The target was a DUF5615 domain-containing protein.

Target sequence: MKFKIDENLPVEAAKIFLKLGYDADTIFAEGLKGSSDEELINVCKKEDRILVTLDLDFSDVRVYPPGSVPGIIILRIADQSADSTLSVLNKVILAVNKENPAGKLWIVDEKRIRIRESE

Starting binder sequence: MKISKKGKKWLVIEFSDKEQKLFLEFRDIMKEKSEDLDNFSDEQKDAYYDFMVIQFDKLVEKLKKLQ

Folding the sequences together gives this model.
Amino acid sequence: MKFKIDENLPVEAAKIFLKLGYDADTIFAEGLKGSSDEELINVCKKEDRILVTLDLDFSDVRVYPPGSVPGIIILRIADQSADSTLSVLNKVILAVNKENPAGKLWIVDEKRIRIRESE
Amino acid sequence: MKISKKGKKWLVIEFSDKEQKLFLEFRDIMKEKSEDLDNFSDEQKDAYYDFMVIQFDKLVEKLKKLQ
Repeated sequence: MKFKIDENLPVEAAKIFLKLGYDADTIFAEGLKGSSDEELINVCKKEDRILVTLDLDFSDVRVYPPGSVPGIIILRIADQSADSTLSVLNKVILAVNKENPAGKLWIVDEKRIRIRESE
Repeated sequence: MKISKKGKKWLVIEFSDKEQKLFLEFRDIMKEKSEDLDNFSDEQKDAYYDFMVIQFDKLVEKLKKLQ
């Protein structure tokens, strides 16, 4: 499965995915810095990549219905430092071995992952 | 980790207190190493990422022992 790491996340987020054998891109690596939410989602659809972001605007299932996009993972964390974000991302990486995020909405905080299914 | 259903449209994955402690230990180790990350050379950043992977592998091993 393939991921797109949003610009609001530390660059380390893409590195841990890559080091663990996942295909992951960042917005900076593709020169998409400053893209609108719509542009970002269209790139994710075109590339078949699951979006990883801090932006709760992507949680609106009326705008981004589960199954209409490749997948969305939102980190809802109070401490957005690199170390704290990586700690939360470790939970995501372990969970994708058990639950497929494709076509789903994941809302991740410091304690748990909430998953909205497609259909 | 525990998977349960919340209402009709949500699944919830929860981590035990012991698992949470291990995630926080990883965070604390990486926090010490990241204090001057913005000023790292490319070589120093590569070393930091290698260290991060080692700490992640250790975290995975500890989590397996809890199973």

All structures and outcomes described here were predicted by a model, and none was measured experimentally.

## Variant 1

The binder's first helix received Phe23 to Leu and Arg27 to Phe. Phe23 had lain against target Asn90 and Lys91, with a backbone hydrogen bond to Ser87, and Arg27 against target Asp83, Ser84 and Ser87. Predicted binding was greatly reduced. No reliable complex emerged, perhaps because neighbouring turns of the contact surface were reshaped together.

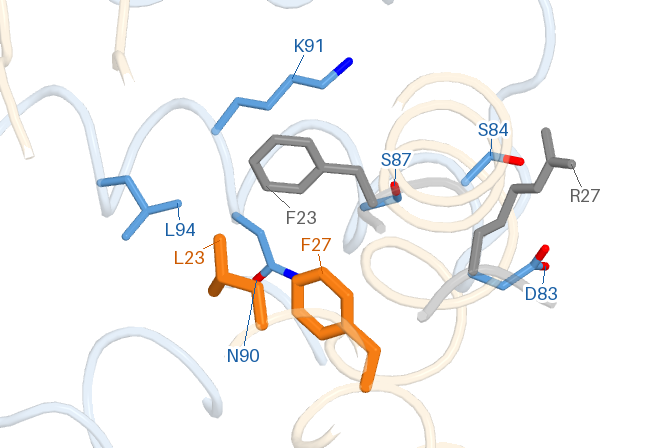
Phe23 to Leu and Arg27 to Phe overlaid on the earlier pose, with old side chains gray, new ones orange, and target residues including Ser87 and Lys91 blue. Here and below, any dashes link polar atoms that lie close in one sampled model; the text counts only contacts that most of the models share.

## Variant 2

Ile13 to Arg was paired with Leu24 to His. Ile13, on the binder's second strand, had paired backbones with target Ile113 and touched Ile115; binder Leu24 only grazed target Ser87. The pair sharply reduced predicted binding and left the binder's placement uncertain. A charged side chain probably suited the target's isoleucines poorly.

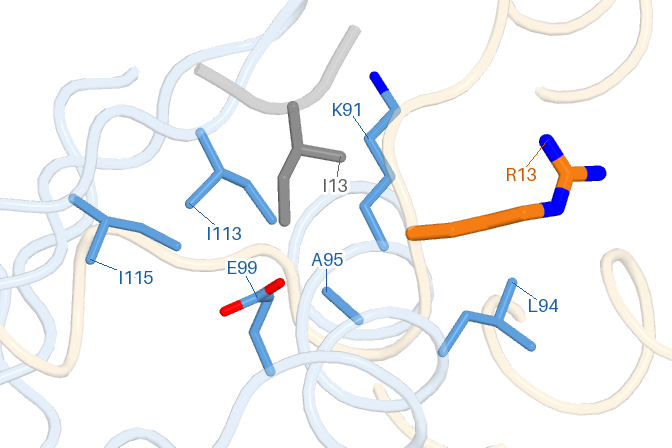
Ile13 to Arg overlaid on the earlier pose, near target Ile113 and Ile115.

## Variant 3

Met1 to Gln altered a contact with target Ala95 and Lys98, and Leu59 to Ser a second-helix contact with target Asn90. Predicted binding was much reduced, with no dependable docking. Both mutations replaced hydrophobic side chains with polar ones, which may have loosened packing.

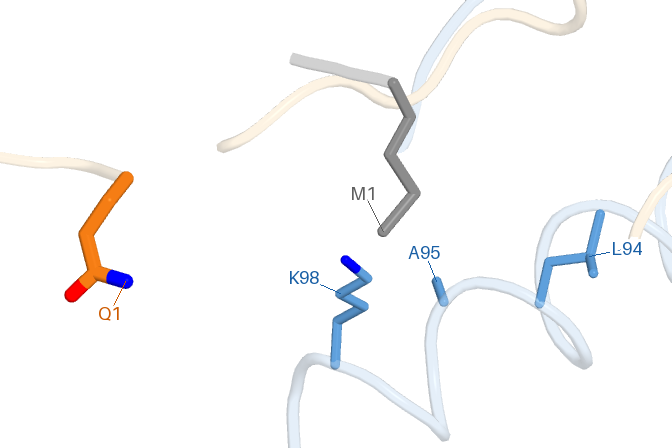
Met1 to Gln overlaid on the earlier pose, near target Ala95 and Lys98.

## Variant 4

Arg27 to Ser and Leu59 to Ala shortened side chains that had reached the target's Asp83 patch and Asn90, respectively. Predicted binding was strongly reduced. The binder could not be placed reliably, possibly having lost support along that target helix.

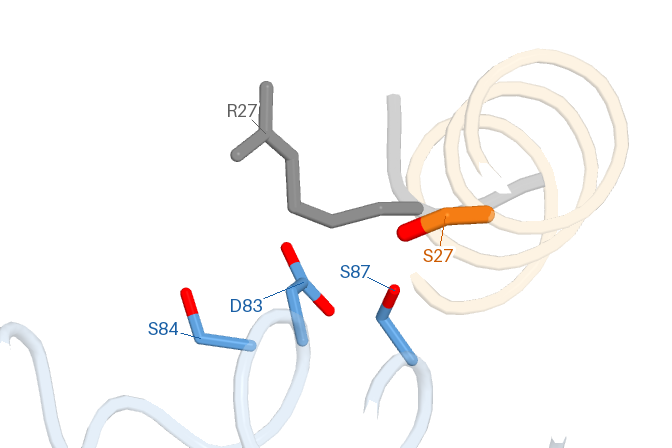
Arg27 to Ser, with target Asp83, Ser84 and Ser87.

## Variant 5

Glu14 to Lys reversed a strand charge at the fringe of target Lys111 and Arg112, while Phe23 to Pro removed the ring beside target Asn90 and Lys91. The result was greatly reduced predicted binding and no trustworthy pose. Charge repulsion and a proline-distorted helix were both plausible causes.

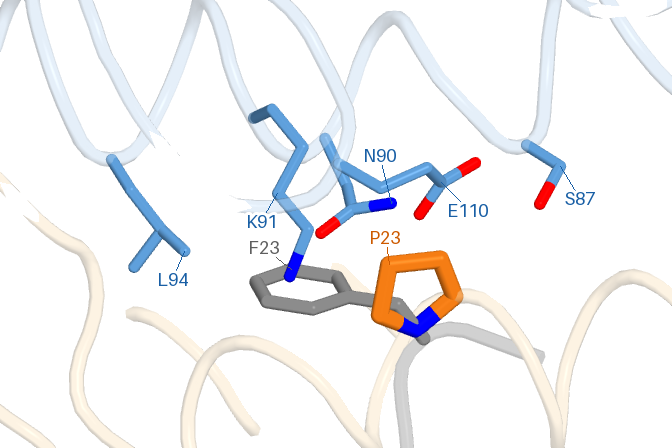
Phe23 to Pro, with target Ser87, Asn90 and Lys91.

## Variant 6

Glu14 to Met and Arg27 to Met removed charges near target Arg112 and Asp83, respectively. Predicted binding was severely reduced, and the complex was unresolved. Each original residue had faced an opposite charge, so lost attraction may have contributed.

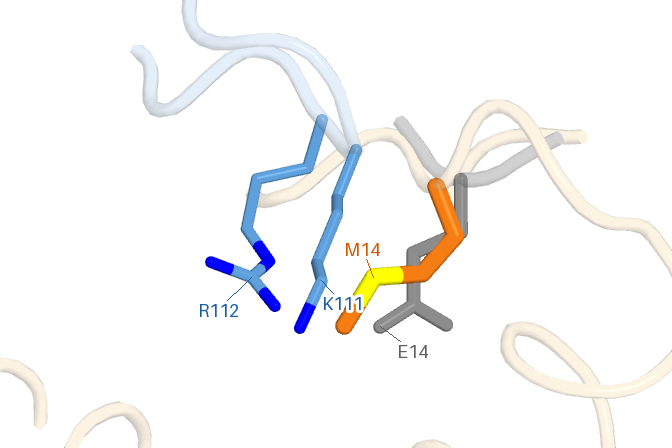
Glu14 to Met, with target Lys111 and Arg112.

## Variant 7

Phe23 to Pro and Arg27 to Lys changed residues that both met target Ser87. Predicted binding was again greatly reduced, without a credible pose. Because lysine preserved the charge, suspicion fell on proline, which lacks both the aromatic ring and a backbone hydrogen-bond donor.

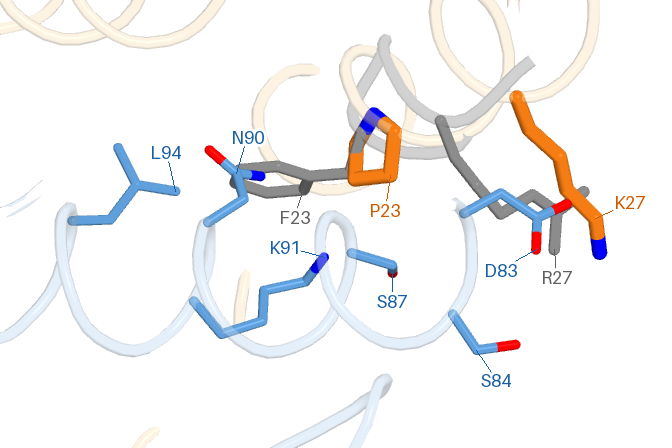
Phe23 to Pro and Arg27 to Lys, with target Asp83, Ser87 and Lys91.

## Variant 8

Lys9 to Asn changed a loop residue lying against the like-charged target Arg116. Phe56 to Arg replaced a second-helix ring nestled among target Ile16, Leu20, Asn90 and Ile93. Predicted binding improved, and this variant replaced the starting design as the incumbent.

Asn9 touched target Arg116 and Glu119 and formed a backbone hydrogen bond with Glu117, while Arg56 retained only target Leu20. Relief of repulsion likely helped, although neither mutation was tested alone.

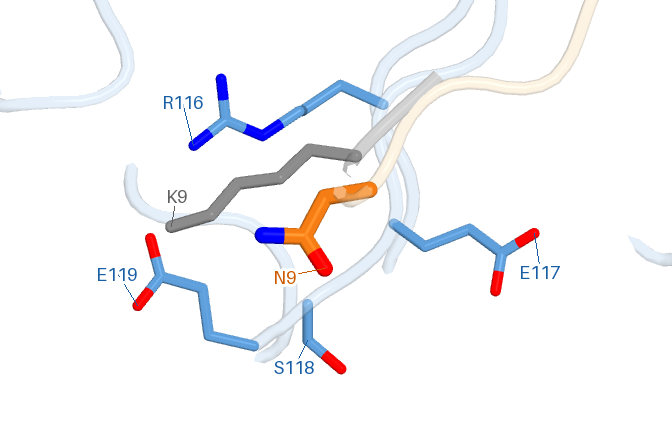
Lys9 to Asn, with target Arg116, Glu117 and Glu119.

## Variant 9

Ile3 to Pro affected the first strand where it met target Glu99, and Phe23 to Met the ring now resting on target Asn90, Lys91 and Leu94. Together they greatly reduced predicted binding. Pro3 kept its contact, but Met23 held only target Lys91, and binder Gln20 lost its hydrogen bonds. A flexible chain apparently covered this surface less well than a ring, though proline may also have strained the strand.

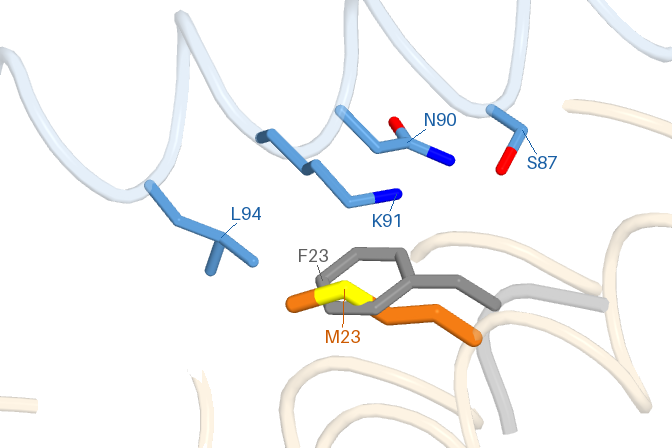
Phe23 to Met, with target Asn90, Lys91 and Leu94.

## Variant 10

Asp17 to Glu, at a first-helix site with no persistent target contact, accompanied Arg56 to Phe, a reversion beside target Leu20. Predicted binding was reduced. Phe56 regained target Asn90 and Ile93, but hydrogen bonds to target Lys91 and Ser87 disappeared elsewhere. This hinted that Arg56 was useful despite its sparser contacts, although Glu17 could not be excluded as the cause.

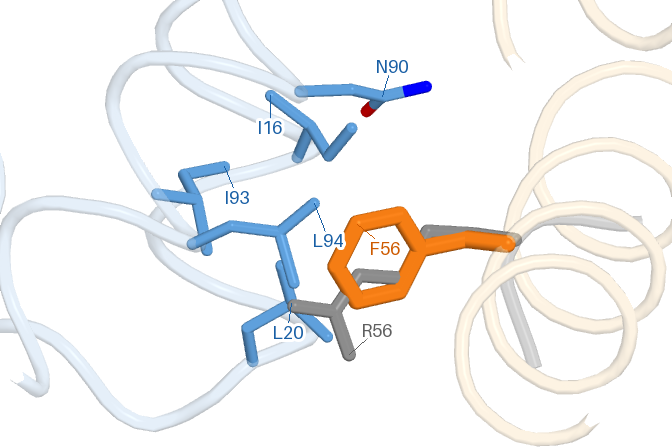
Arg56 to Phe, with target Leu20, Asn90 and Ile93.

## Variant 11

Asn9 to Phe, beside target Arg116 and Glu119, came with Arg27 to Ala, over target Asp83, Ser84 and Ser87. These mutations reduced predicted binding. Phe9 kept the same contacts, including the backbone bond, and Ala27 exchanged target Ser84 for Leu86. The binder shifted, and its Met1 and Ile3 lost their contacts, which may explain the decline.

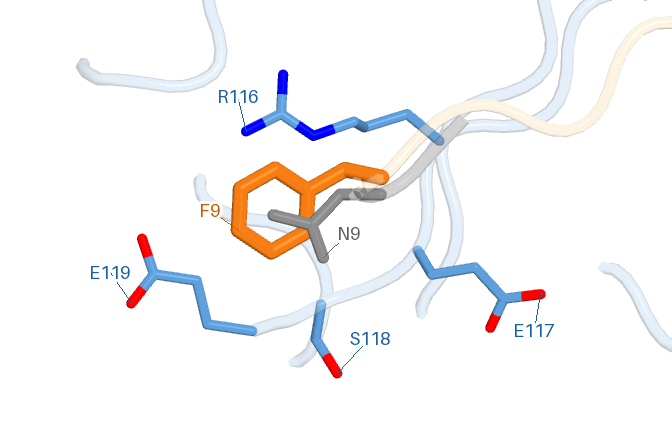
Asn9 to Phe, with target Arg116, Glu117 and Glu119.

## Variant 12

Ser34 to Asn changed a first-helix residue that brushed target Asp83, and Tyr49 to His a second-helix residue against target Lys15. Predicted binding was reduced. His49 still met that lysine, Asn34 made no lasting contact, and binder Phe23 lost target Leu94. These modest rearrangements offered no clear explanation.

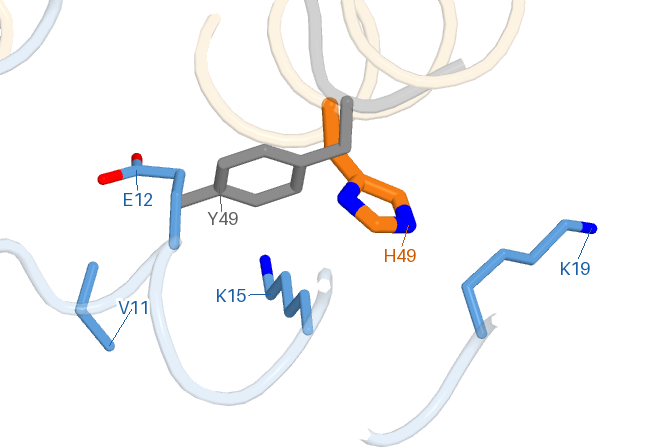
Tyr49 to His, with target Glu12, Lys15 and Lys19.

## Variant 13

Trp10 to Lys replaced a second-strand ring spanning target Arg114, Ile115 and Arg116; Met30 to Lys changed a first-helix contact with target Asp83. Predicted binding was heavily reduced. Lys30 formed salt bridges with target Glu12 and Asp83, but Lys10 retained only the like-charged target Arg116. Tryptophan stacks well against arginine, and exchanging it for a repelling charge probably outweighed the new bridges.

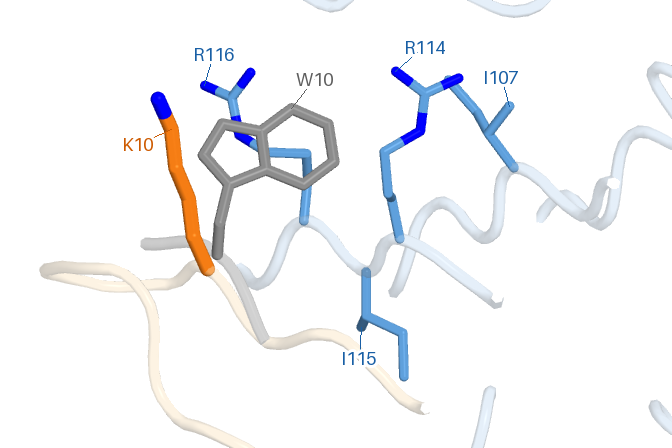
Trp10 to Lys, with target Arg114, Ile115 and Arg116.

## Variant 14

The first helix received Gln20 to Asn and Phe26 to Tyr. Gln20 had hydrogen-bonded to target Lys91 and the Glu110 backbone, and Phe26 had covered target Leu86, Ser87 and Asn90. Predicted binding improved, making this the new incumbent.

Asn20 kept the bond to target Lys91, and Tyr26 stayed on target Leu86 and Ser87. Binder Tyr48 and Met52 gained contact with target Glu12, and binder Tyr49 with target Lys19. The benefit may therefore have come indirectly, through better seating of the second helix.

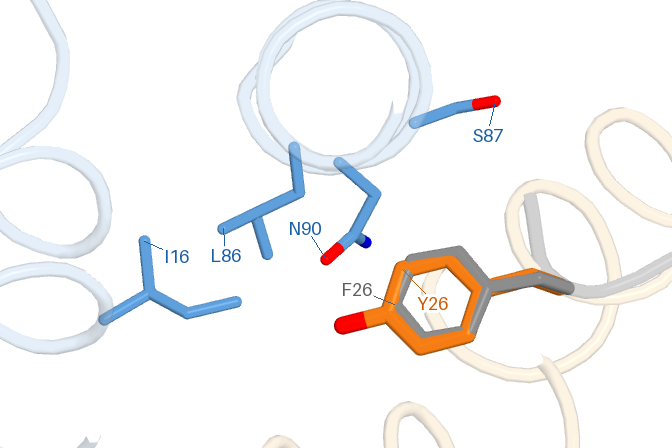
Phe26 to Tyr, with target Ile16, Leu86, Ser87 and Asn90.

## Variant 15

Lys31 to Arg, in the first helix against target Asp83, was combined with Lys65 to Ala, which lay off the interface. Predicted binding was essentially unchanged, and the incumbent stayed. Arg31 added salt bridges to target Asp79 and Asp83 and a hydrogen bond to Ser84, but competition from water may have made these worth little.

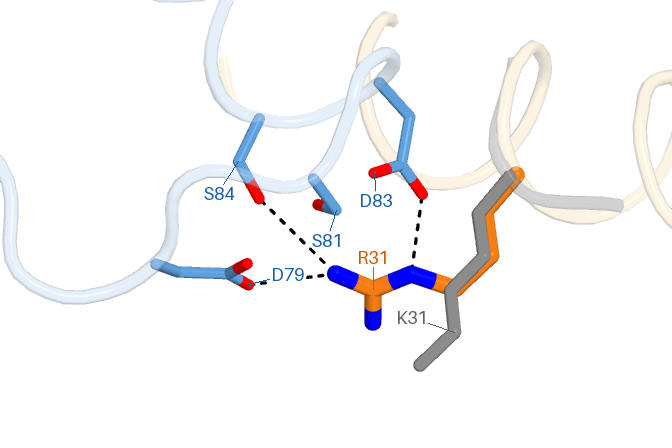
Lys31 to Arg, with target Asp79, Asp83 and Ser84.

## Variant 16

Phe23 to Gly removed the side chain over target Asn90, Lys91 and Leu94, and Asp50 to Glu lengthened the second helix's salt-bridge partner for target Lys19. Predicted binding was greatly reduced. Gly23 kept only the backbone bond to target Ser87, and Glu50 lost the bridge. Missing packing and poorer charge geometry could both have contributed.

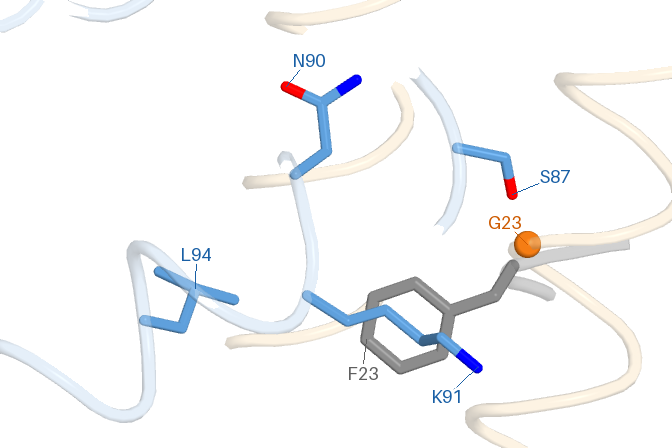
Phe23 to Gly, with target Ser87, Asn90, Lys91 and Leu94.

## Variant 17

Ile13 to Leu changed the strand residue on target Ile115, and Phe15 to Ala the loop residue on target Lys91. Reduced predicted binding followed. Leu13 preserved the strand pairing and added target Glu99, whereas Ala15 merely skimmed target Lys111. Loss of the ring seemed the likelier cause.

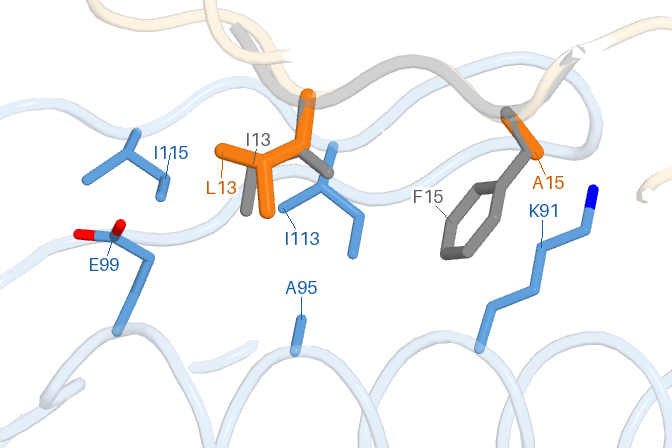
Ile13 to Leu and Phe15 to Ala, with target Lys91, Ile113 and Ile115.

## Variant 18

Lys31 to Glu reversed the charge beside target Asp83, and Leu59 to Ala trimmed the side chain on target Asn90. Predicted binding was sharply reduced. Glu31 now faced a like charge and Ala59 no longer reached the target, so repulsion and lost packing probably combined.

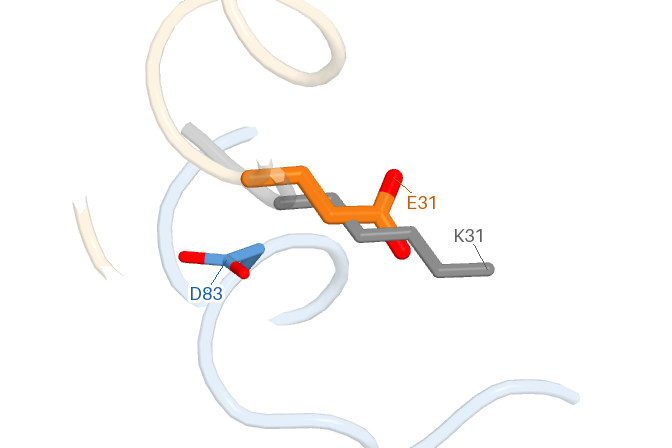
Lys31 to Glu, with target Asp83.

## Variant 19

Lys21 to Glu and Ile54 to Glu added an acid to each helix, at sites lacking sustained target contact. Predicted binding was about unchanged, and the incumbent was retained. Neither glutamate engaged the target, which presumably explained the tolerance.

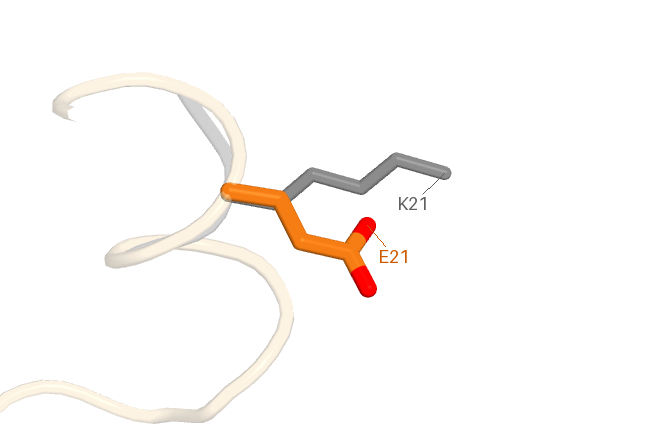
Lys21 to Glu, with no target residue close enough to be drawn.

## What the predictions favored

The best design was variant 14, carrying Lys9 to Asn, Gln20 to Asn, Phe26 to Tyr and Phe56 to Arg. Its predicted binding was greatly improved over the start, and its interface was modelled with confidence.

Final binder sequence: MKISKKGKNWLVIEFSDKENKLFLEYRDIMKEKSEDLDNFSDEQKDAYYDFMVIQRDKLVEKLKKLQ

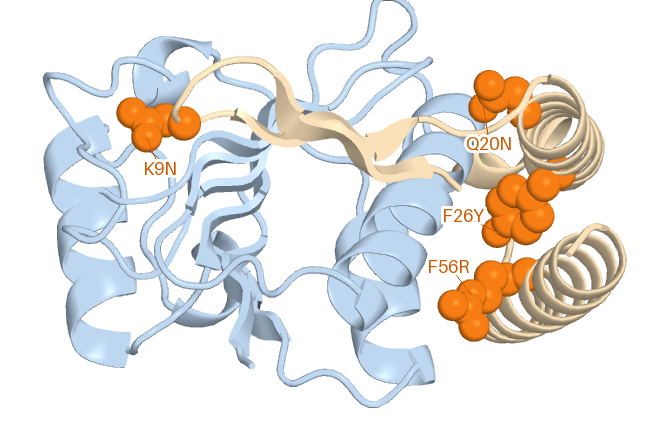
The final complex, with the target pale blue, the binder pale orange and side chains differing from the start as orange spheres.

Because mutations came in pairs, preferences at single positions remained inferences. The predictions favored binder residues 9 to 13 pairing their backbone with target Ile113, Ile115 and Glu117. That segment fared best with neutral Asn9, aromatic Trp10 against the target's arginines, and hydrophobic Ile13, followed by the ring of Phe15.

In the binder's first helix, they favored a hydrogen-bonding amide at 20, aromatic rings at 23 and 26, and positive side chains at 27 and 31 near target Asp83. In the second, they favored Tyr49 and Asp50 by the target's lysines, Arg56 by target Leu20, and bulky, hydrophobic Leu59 on target Asn90.

The changes to avoid, by these predictions, were positive charge near target Arg116, negative charge near target Asp83, prolines in the binder's strands or helices, and smaller side chains at binder position 59. Above all, every variant that replaced binder Phe23 had greatly reduced predicted binding.